Interviewer: The binder here is an antibody Fv, a heavy and a light variable domain, aimed at a DUF5655 domain-containing protein from Clostridium beijerinckii. I'll write H: for the heavy chain and L: for the light chain, and count residues straight along each chain as shown.
Target sequence: MIVYTEEDHFKNSSEEIIDLYNRIKEYITSLNDNITIKAKKLEIGFVYNNKIMIDIHLQKRALKIWLSTKWGTIDDSKHLAKDMSKTGHWGNGDYVIQISDDEELEYIFSLIKQVYKIKSNNITY
Starting design: VH: EVQLVQSGAEVKKPGESLKISCRGSGYDFTRSYIGWVRQMPGKGLEWMGIIKPKSDRTRYSPSFQGQVTISADKSINTAYLQWSSLKASDTAMYYCARGSFFAPRRRVGFDYWGQGTLVTVSS VL: DIQMTQSPSSLSASVGDRVTITCRASQSIIFYLNWYQQKPGKTPKLLIYAASNLQSGVPSRFSGSGSGTDFTLTISSLQPEDFATYYCQQDLLSFRLSFGQGTKVEIK

In silico complex, binder last:
Amino acid sequence: MIVYTEEDHFKNSSEEIIDLYNRIKEYITSLNDNITIKAKKLEIGFVYNNKIMIDIHLQKRALKIWLSTKWGTIDDSKHLAKDMSKTGHWGNGDYVIQISDDEELEYIFSLIKQVYKIKSNNITY
Amino acid sequence: EVQLVQSGAEVKKPGESLKISCRGSGYDFTRSYIGWVRQMPGKGLEWMGIIKPKSDRTRYSPSFQGQVTISADKSINTAYLQWSSLKASDTAMYYCARGSFFAPRRRVGFDYWGQGTLVTVSS
Amino acid sequence: DIQMTQSPSSLSASVGDRVTITCRASQSIIFYLNWYQQKPGKTPKLLIYAASNLQSGVPSRFSGSGSGTDFTLTISSLQPEDFATYYCQQDLLSFRLSFGQGTKVEIK
Repeated sequence: MIVYTEEDHFKNSSEEIIDLYNRIKEYITSLNDNITIKAKKLEIGFVYNNKIMIDIHLQKRALKIWLSTKWGTIDDSKHLAKDMSKTGHWGNGDYVIQISDDEELEYIFSLIKQVYKIKSNNITY
Repeated sequence: EVQLVQSGAEVKKPGESLKISCRGSGYDFTRSYIGWVRQMPGKGLEWMGIIKPKSDRTRYSPSFQGQVTISADKSINTAYLQWSSLKASDTAMYYCARGSFFAPRRRVGFDYWGQGTLVTVSS
Repeated sequence: DIQMTQSPSSLSASVGDRVTITCRASQSIIFYLNWYQQKPGKTPKLLIYAASNLQSGVPSRFSGSGSGTDFTLTISSLQPEDFATYYCQQDLLSFRLSFGQGTKVEIK
């Protein structure tokens, strides 16, 4: 079985994007001690209750962030996320966000918190 | 070794312009941020703004937006703080400081500071 | 903007005392909290970064703790050279930094 690490993903990115990723990672993991990290071949997944809630793809100069929820279930008043139900198969959810700096970071945290609340209320076995 | 060397003390009159400097050495100037911090006599530290020399991106504290200009010249590893028209209330010590935000080492804060530039504005 | 509030604003303590200074953020800053020391007439010096990491060259009597909104700087055994003002500062948002108002530590 091939095991990927976060470090494997850092090789594809700049120091600035790695720093941005780490701030997002630390926010996500601060929400609950039971959130775990699963590095995959192309993405880093954040797992809660045995389901991915967030996927992150590190590019050279950007991050792509998938919010693992059905389109329409979170309040994205700034329209920062793109509706993936129309285009496809990247990530594990209907919301994708692409950023290259921290200007919208507080807002992105608010979206992540909404996904977390959905996942914490929808426990399945 | 990392050093930030600021320009010398200034004595000015109200209405005059001023540009003070902060030269970095001993590190890659373009891989960090330079922050400017004001300390009025007997008071605490106030963040004025920052610049990322690589991209020239600046951000100002709301209290200082429109009051000063922050700039950089990466060809000579220097950041600047500039007033178009000084006021007596601008009398203060002004520090530049280096910020660095690199994974995997976590953010370090302002790890190196310039020696300060005393600006005195009086009639 | 994230407001940083330090407590107390000043304190007096004897050499050898354990000193505790607190810093509260108006919203969660996770662990992106730094502590600085400024002695009278001197430039500020970084003591602690990322809430609990001791900067190189800083004596081990200094330690930091906390996360979220509540943070503490501790001096385990106060020394005469620790007479200074201490500032906390958040850097979660690179372009929206803020300092606490400072805590002055005086030696009895």
How does the starting design sit on the target?

Designer: It sits across target helices and the loop at Asp101 to Glu103, a surface rich in acidic residues. The heavy chain brings positive charge: H:Arg31 pairs with target Glu15, H:Lys52 with Glu16, H:Arg57 with Asp101, H:Arg59 with Glu103 and H:Arg107 with Asp19. The light chain adds a greasier contact. L:Ile30 packs against target Glu26 and Tyr27, L:Phe31 against Glu26, and L:Leu93 against Leu105 and Glu106. L:Ser94 hydrogen-bonds to Asp102. Bear in mind that the structures and the binding verdicts alike are computed; nothing here has been measured.

Interviewer: Start with the third heavy-chain loop, CDR-H3. If I introduce H:p.Arg107Leu, does predicted binding go down?

Designer: Yes, it drops sharply, so the starting design stays the running best. H:Arg107 forms a salt bridge with target Asp19, though it also sits near the like-charged Arg23. With leucine, the prediction no longer settles on a reliable placement, so there are no new contacts to read. A likely reason is charge: leucine is neutral and cannot pair with Asp19.

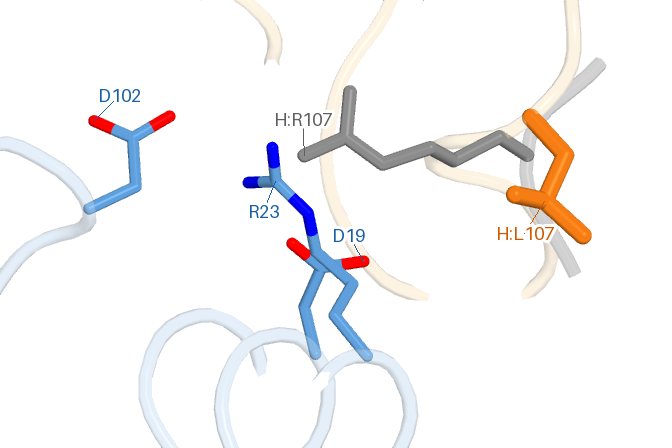
H:p.Arg107Leu near target Asp19, Arg23 and Asp102, with the old side chain in gray, the new one in orange and the target's residues in blue. The close-ups each come from a single predicted structure, whose polar contacts are dashed; the text follows the consensus of the predictions, so the two can differ.

Interviewer: Over to the first light-chain loop, CDR-L1. Does L:p.Ile30Ser weaken predicted binding?

Designer: Yes, by a large margin, and the running best is unchanged. L:Ile30 lies against target Glu26 and Tyr27. Once it becomes serine, the model offers no dependable arrangement of the complex. Serine is smaller and more polar than isoleucine, so it probably gives up much of the nonpolar packing beside Tyr27.

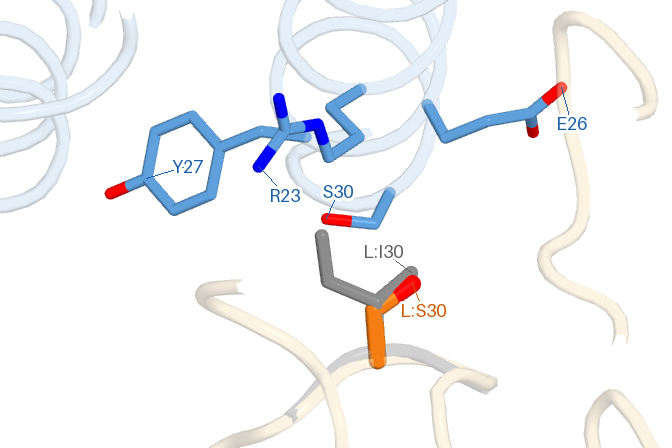
L:p.Ile30Ser laid onto the earlier design's pose, beside target Arg23, Glu26, Tyr27 and Ser30.

Interviewer: Same position, but something large. I need a binder at least as good as the running best. Is the L:p.Ile30Tyr variant predicted to clear that bar?

Designer: No, it falls far short, and the edit is not carried forward. The isoleucine being replaced still packs on target Glu26 and Tyr27, and the tyrosine version again lacks a trustworthy placement. Tyrosine is bulkier and carries a polar hydroxyl, so it may simply fit poorly where a compact aliphatic side chain sits.

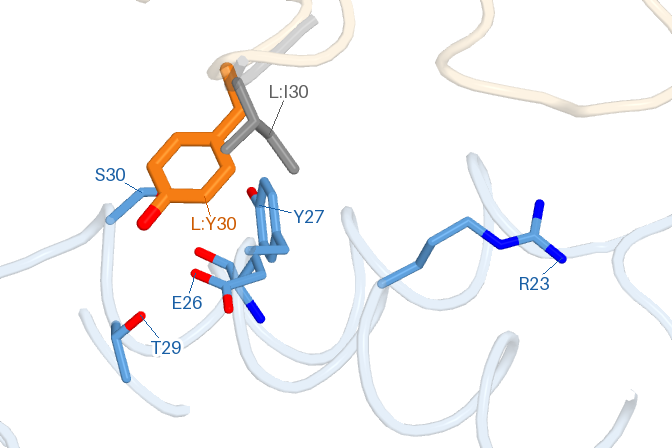
L:p.Ile30Tyr laid onto the earlier design's pose, with target Arg23, Glu26, Tyr27, Thr29 and Ser30.

Interviewer: Now a pair: L:p.Ile30Leu in CDR-L1 together with L:p.Leu93Tyr in CDR-L3, the third light-chain loop. What's the predicted verdict?

Designer: Favourable: predicted binding improves greatly, and both edits enter the running best. L:Leu30 keeps the packing on target Glu26 and Tyr27. L:Tyr93 keeps the old contacts with Leu105 and Glu106 and adds Phe109, while the unedited L:Leu92 now packs on Arg23. An aromatic ring suits a neighbour like Phe109, which may help, but the edits arrive together and neither can claim the gain alone.

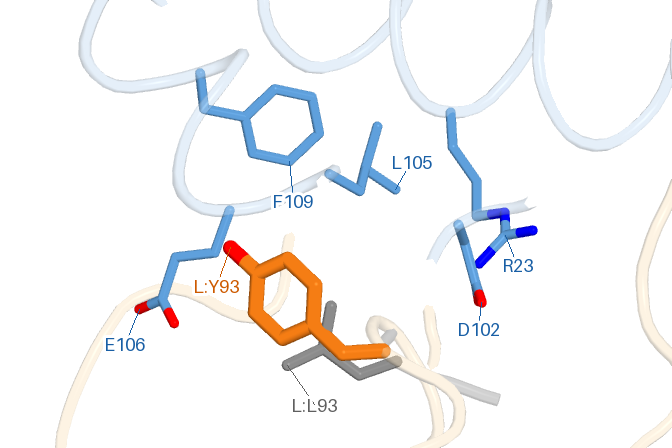
L:p.Leu93Tyr, from the paired edit, near target Arg23, Asp102, Leu105, Glu106 and Phe109.

Interviewer: With leucine now at position 30, does the L:p.Leu30Lys variant lose predicted affinity for the target?

Designer: Yes, a great deal is lost, and leucine stays. L:Leu30 packs on target Glu26 and Tyr27. A lysine might look attractive next to an acid such as Glu26, yet the predicted complex loses any well-defined arrangement. The plausible explanation is that a charged side chain is a poor replacement for nonpolar packing here.

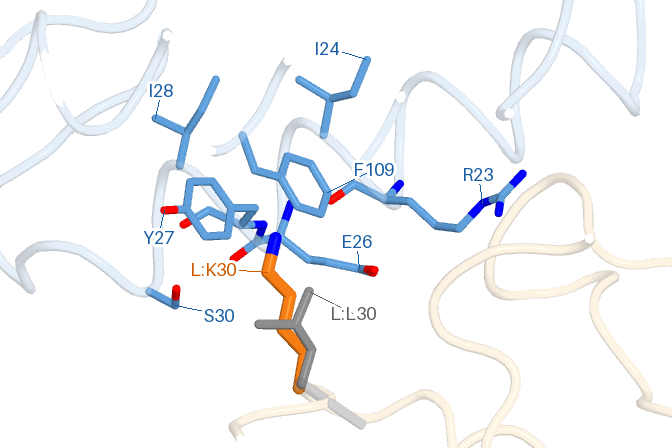
L:p.Leu30Lys laid onto the earlier design's pose, around target Arg23, Glu26, Tyr27 and Phe109.

Interviewer: Back to CDR-L3, next to the new tyrosine. Give me a call on L:p.Ser94Thr: keep, cut, or indifferent?

Designer: Keep; predicted binding improves, and threonine joins the running best. The direct contacts are the same before and after: residue 94 hydrogen-bonds to target Asp102 through its backbone and through its side chain. Elsewhere, H:Phe101 loses its packing on Asp19. The contacts therefore don't explain the gain. Threonine keeps serine's hydroxyl and adds a methyl group, which is compatible with the result but doesn't prove a cause.

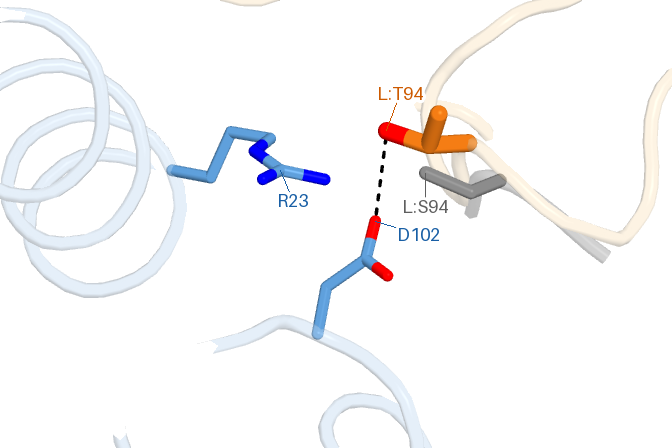
L:p.Ser94Thr beside target Arg23 and Asp102.

Interviewer: On to the second heavy-chain loop, CDR-H2. If I introduce H:p.Arg57Lys, does predicted binding go down?

Designer: No, it holds about steady, so the running best keeps arginine. In that design H:Arg57 bridges two target acids, Asp101 and Glu103. Lysine keeps the salt bridge to Asp101 and loses the one to Glu103. Since the positive charge survives, the Asp101 pairing may be enough at this position.

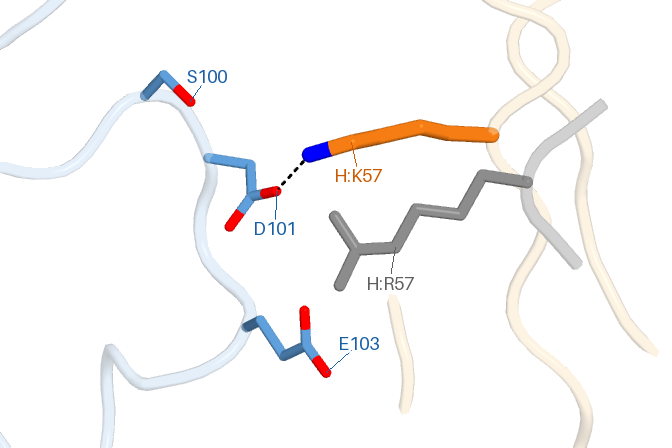
H:p.Arg57Lys near target Ser100, Asp101 and Glu103.

Interviewer: CDR-L1 again, one residue along from the leucine. Does L:p.Phe31Ser weaken predicted binding?

Designer: No, it strengthens it, and serine becomes part of the running best. L:Phe31 packs its ring against target Glu26, a charged residue. L:Ser31 instead hydrogen-bonds to Glu26 through both its backbone and its side chain. A small polar residue is probably a better match for an acid than a greasy ring, and this edit is tested alone, so the gain belongs to it.

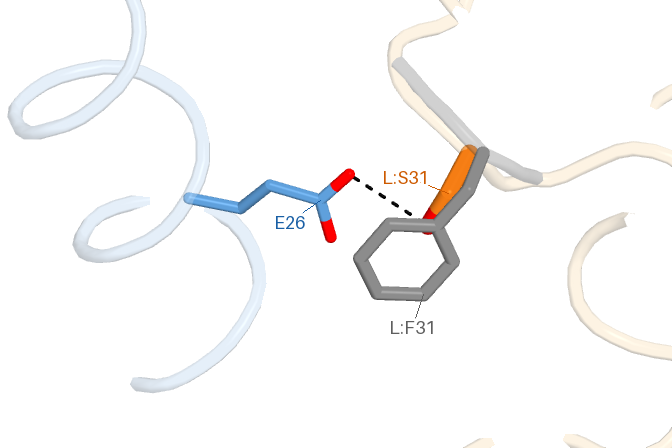
L:p.Phe31Ser beside target Glu26.

Interviewer: Two edits in CDR-H3 next, H:p.Phe101Lys with H:p.Arg106Tyr. I need a binder at least as good as the running best. Is this variant predicted to clear that bar?

Designer: No, it falls short, and neither edit is kept. Beforehand, H:Phe101 only grazes target Asp19 and H:Arg106 has no lasting contact. Afterwards, H:Lys101 finds no stable partner, despite its charge and the nearby acid, and H:Tyr106 just brushes Asn22. Such small changes don't clearly account for the loss, and the pair can't be separated.

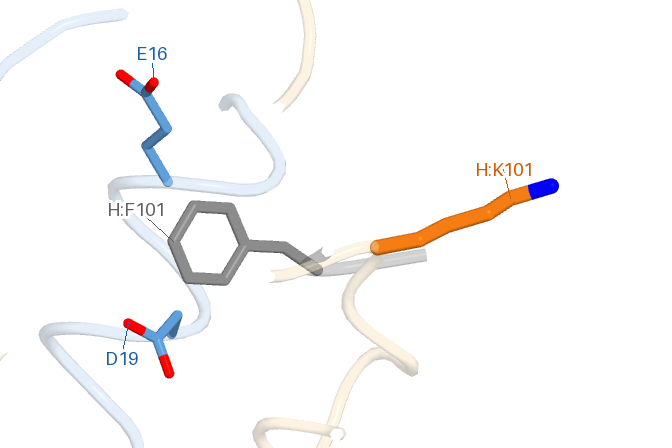
H:p.Phe101Lys, from the paired edit, near target Glu16 and Asp19.

Interviewer: Position 30 of the light chain once more, this time polar but uncharged. What's the predicted verdict on L:p.Leu30Gln?

Designer: Unfavourable, with much weaker predicted binding; leucine remains. Glutamine still packs on target Glu26 and Tyr27, as leucine does, so the local contacts look intact. Away from the edit, H:Tyr33 loses its hydrogen bond to Glu16. My inference is that a polar side chain pays a price for being packed where a nonpolar one does well.

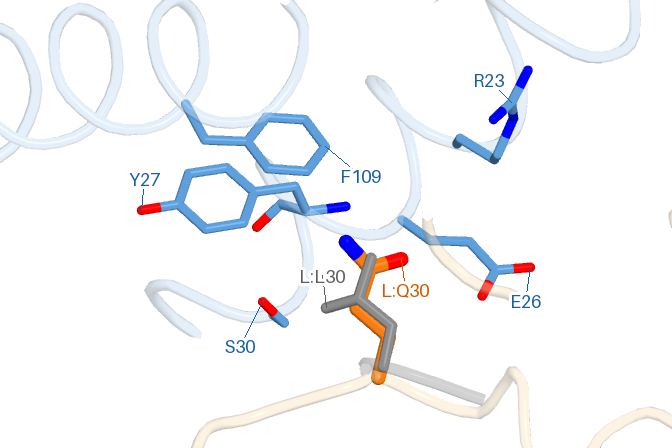
L:p.Leu30Gln around target Arg23, Glu26, Tyr27, Ser30 and Phe109.

Interviewer: Now one edit on each chain: H:p.Arg57Met in CDR-H2 and L:p.Leu92Ile in CDR-L3. Does the variant lose predicted affinity for the target?

Designer: No, predicted affinity is roughly preserved, so the running best stands without either edit. H:Arg57 gives up salt bridges to target Asp101 and Glu103, and methionine barely reaches Asp101. L:Ile92 keeps its backbone hydrogen bond to Arg23 but not leucine's packing on it. Meanwhile H:Arg107 gains a salt bridge with Asp102, which may offset some of the lost charge pairing.

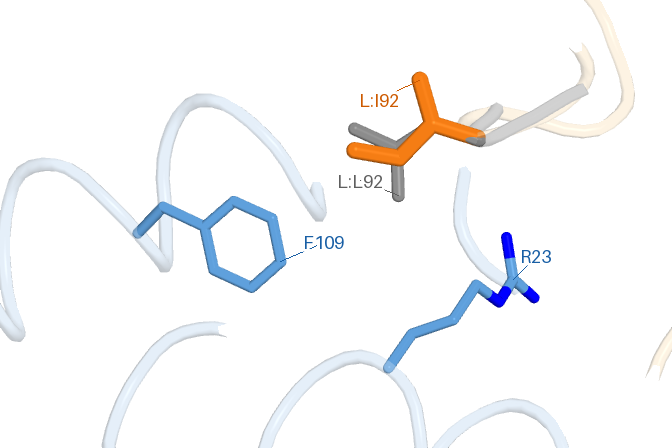
L:p.Leu92Ile, from the paired edit, near target Arg23 and Phe109.

Interviewer: Staying in CDR-L3, take L:p.Tyr93Glu with L:p.Arg96Leu. Give me a call on the prediction: keep, cut, or indifferent?

Designer: Cut; predicted binding worsens greatly, and both original residues stay. In the running best, L:Tyr93 packs on target Leu105, Glu106 and Phe109, while L:Arg96 makes a salt bridge with Glu106. With both replaced, the model can't place the partners convincingly. The pair puts a negative charge near Glu106 and removes a positive one, an unfavourable swap on charge grounds, though the share of each edit is unknown.

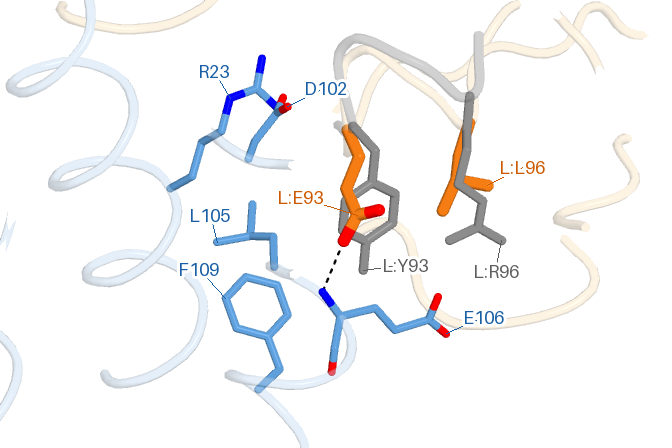
L:p.Tyr93Glu and L:p.Arg96Leu near target Arg23, Asp102, Leu105, Glu106 and Phe109.

Interviewer: Next door, threonine holds position 94. If I introduce L:p.Thr94Tyr, does predicted binding go down?

Designer: Yes, it drops, and threonine stays in the running best. Tyrosine keeps the backbone hydrogen bond to target Asp102, adds one to Asp19, and packs on Arg23 and Asp102. But three contacts disappear elsewhere: H:Tyr33 with Glu16, H:Arg107 packing on Arg23, and L:Tyr32 with Glu26. The larger side chain likely gains its local contacts at the expense of its neighbours.

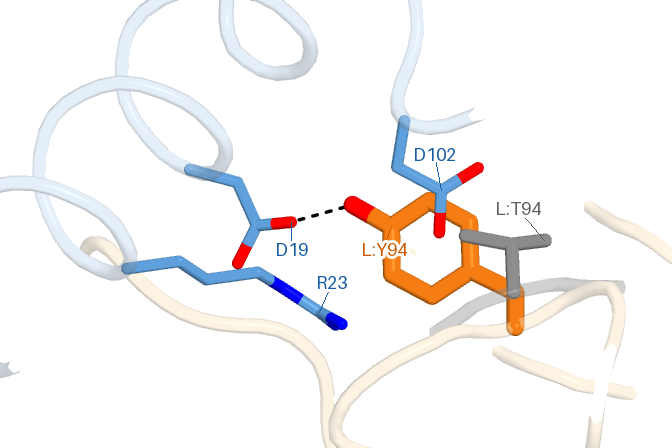
L:p.Thr94Tyr beside target Asp19, Arg23 and Asp102.

Interviewer: Tyrosine at light-chain position 30 comes up again, now in the improved background. Does L:p.Leu30Tyr weaken predicted binding?

Designer: Yes, it does, and heavily; leucine is retained. This time there is a pose to read. Tyrosine packs on target Glu26 and Ser30 and hydrogen-bonds to Ser30, but leucine's packing on Tyr27 is gone. So are the hydrogen bonds from H:Tyr33 to Glu16, from L:Gln27 to Glu106 and from the backbone of L:Ser31 to Glu26. Its bulk probably disturbs the surrounding contacts.

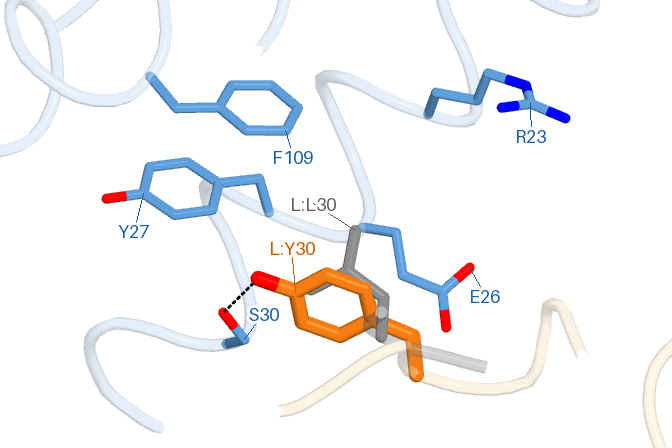
L:p.Leu30Tyr around target Arg23, Glu26, Tyr27, Ser30 and Phe109.

Interviewer: Another cross-chain pair: H:p.Arg105Ala in CDR-H3 and L:p.Arg96Tyr in CDR-L3. I need a binder at least as good as the running best. Is this one predicted to clear the bar?

Designer: No, it falls short, and both arginines stay. H:Arg105 has a salt bridge with target Glu7; alanine instead packs on Glu15 and Ile18, with a backbone hydrogen bond to Asn22. L:Arg96 has a salt bridge with Glu106, which tyrosine only skims. H:Lys54 also ends up near the like-charged target Arg61. Losing two charge pairs plausibly hurts, but the edits aren't tested apart.

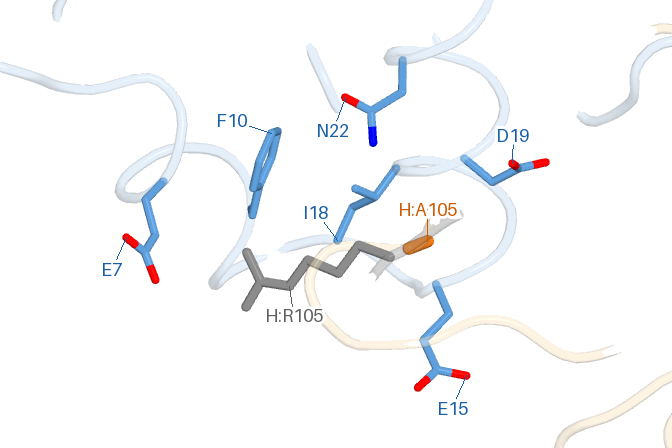
H:p.Arg105Ala, from the paired edit, near target Glu7, Phe10, Glu15, Ile18, Asp19 and Asn22.

Interviewer: Position 94 of the light chain again, with a positive charge. What's the predicted verdict on L:p.Thr94Arg?

Designer: Unfavourable, with far weaker predicted binding, so threonine holds its place. Arginine looks busy: it bridges target Asp19 and Asp102, packs on Arg23 and Asp102, and keeps the backbone hydrogen bond to Asp102. Yet H:Arg107 loses its salt bridge with Asp19, L:Tyr32 its hydrogen bond to Glu26, and L:Leu92 its packing on Arg23. The new charge also sits close to Arg23, and that repulsion may contribute.

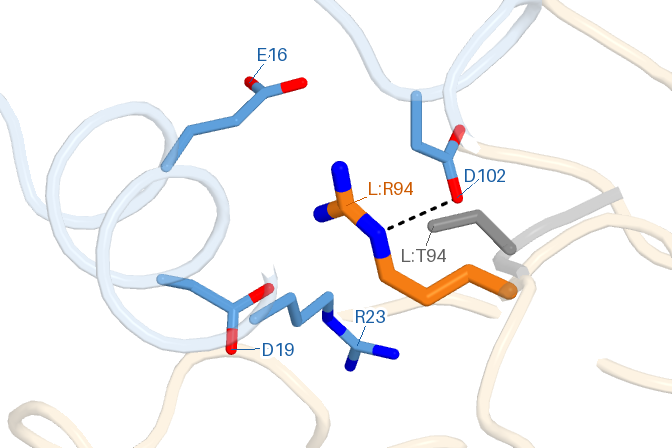
L:p.Thr94Arg near target Glu16, Asp19, Arg23 and Asp102.

Interviewer: And H:p.Tyr33Phe in CDR-H1 with L:p.Ser31Glu in CDR-L1. Does this variant lose predicted affinity for the target?

Designer: Yes, a large amount is lost, and neither edit is carried forward. H:Tyr33 hydrogen-bonds to target Glu16; phenylalanine has no hydroxyl and only touches that residue lightly. L:Ser31 hydrogen-bonds to Glu26, while glutamate finds no stable contact. Like charges repel, so an acid facing Glu26 is a likely problem, but the two effects can't be divided.

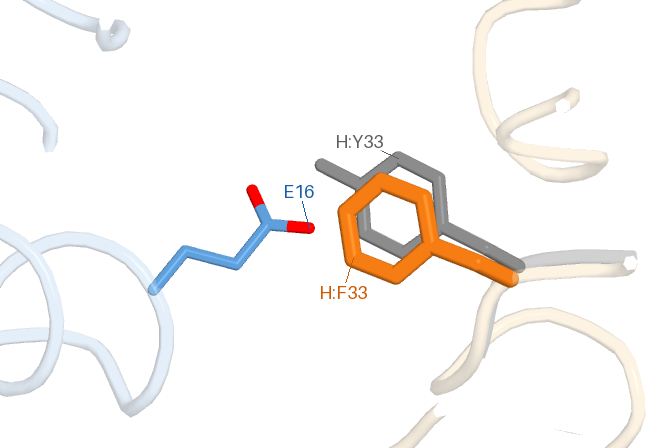
H:p.Tyr33Phe, from the paired edit, beside target Glu16.

Interviewer: So where does the running best end up?

Designer: It is the design from the L:p.Phe31Ser round, and it is predicted to be far better than the start. It carries four changes, all in the light chain: L:p.Ile30Leu, L:p.Phe31Ser, L:p.Leu93Tyr and L:p.Ser94Thr.
Final design: VH: EVQLVQSGAEVKKPGESLKISCRGSGYDFTRSYIGWVRQMPGKGLEWMGIIKPKSDRTRYSPSFQGQVTISADKSINTAYLQWSSLKASDTAMYYCARGSFFAPRRRVGFDYWGQGTLVTVSS VL: DIQMTQSPSSLSASVGDRVTITCRASQSILSYLNWYQQKPGKTPKLLIYAASNLQSGVPSRFSGSGSGTDFTLTISSLQPEDFATYYCQQDLYTFRLSFGQGTKVEIK

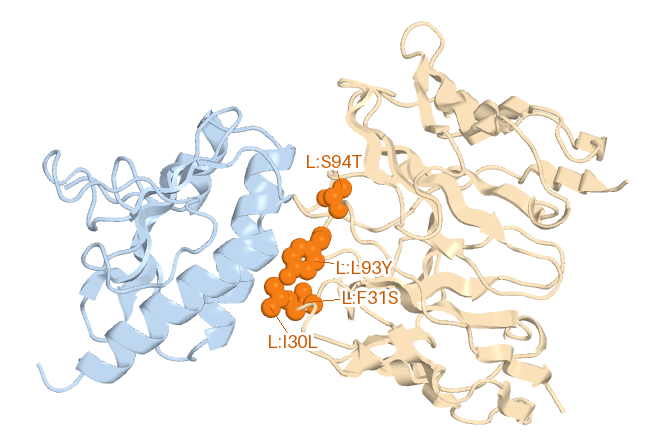
The whole final complex, with the target in pale blue, the binder in pale orange and the side chains that differ from the start as orange spheres.

Interviewer: What does this target want from a binder, then?

Designer: The predictions favor positive charge on the heavy chain, facing the target's acids. H:Arg107, opposite Asp19, is the clearest case, since leucine alone costs a great deal. H:Arg57 is more forgiving: lysine is neutral there, and methionine is too, though only alongside a second edit. H:Arg105 and L:Arg96 pair with Glu7 and Glu106 and look worth keeping, but they are only ever replaced in combinations. H:Lys52 and H:Arg59 also make salt bridges, though neither is tested.

On the light chain, position 30 favors a compact aliphatic side chain against Glu26 and Tyr27. Leucine sits in the best design, but its advantage over isoleucine isn't isolated; serine, glutamine, lysine and tyrosine all do much worse. Position 31 favors small and polar: serine beats phenylalanine, and glutamate is suspect, pending a test on its own. Position 93 seems to suit an aromatic near Leu105 and Phe109, again from paired edits only. Position 94 favors a small hydroxyl residue at Asp102, with threonine ahead of serine and both tyrosine and arginine behind.

What to avoid, on these predictions, is polar or bulky replacements at light-chain position 30, and large side chains at position 94 that make new contacts while neighbouring ones vanish. Adding contacts at one residue doesn't guarantee better predicted binding; the surrounding interface has to survive too.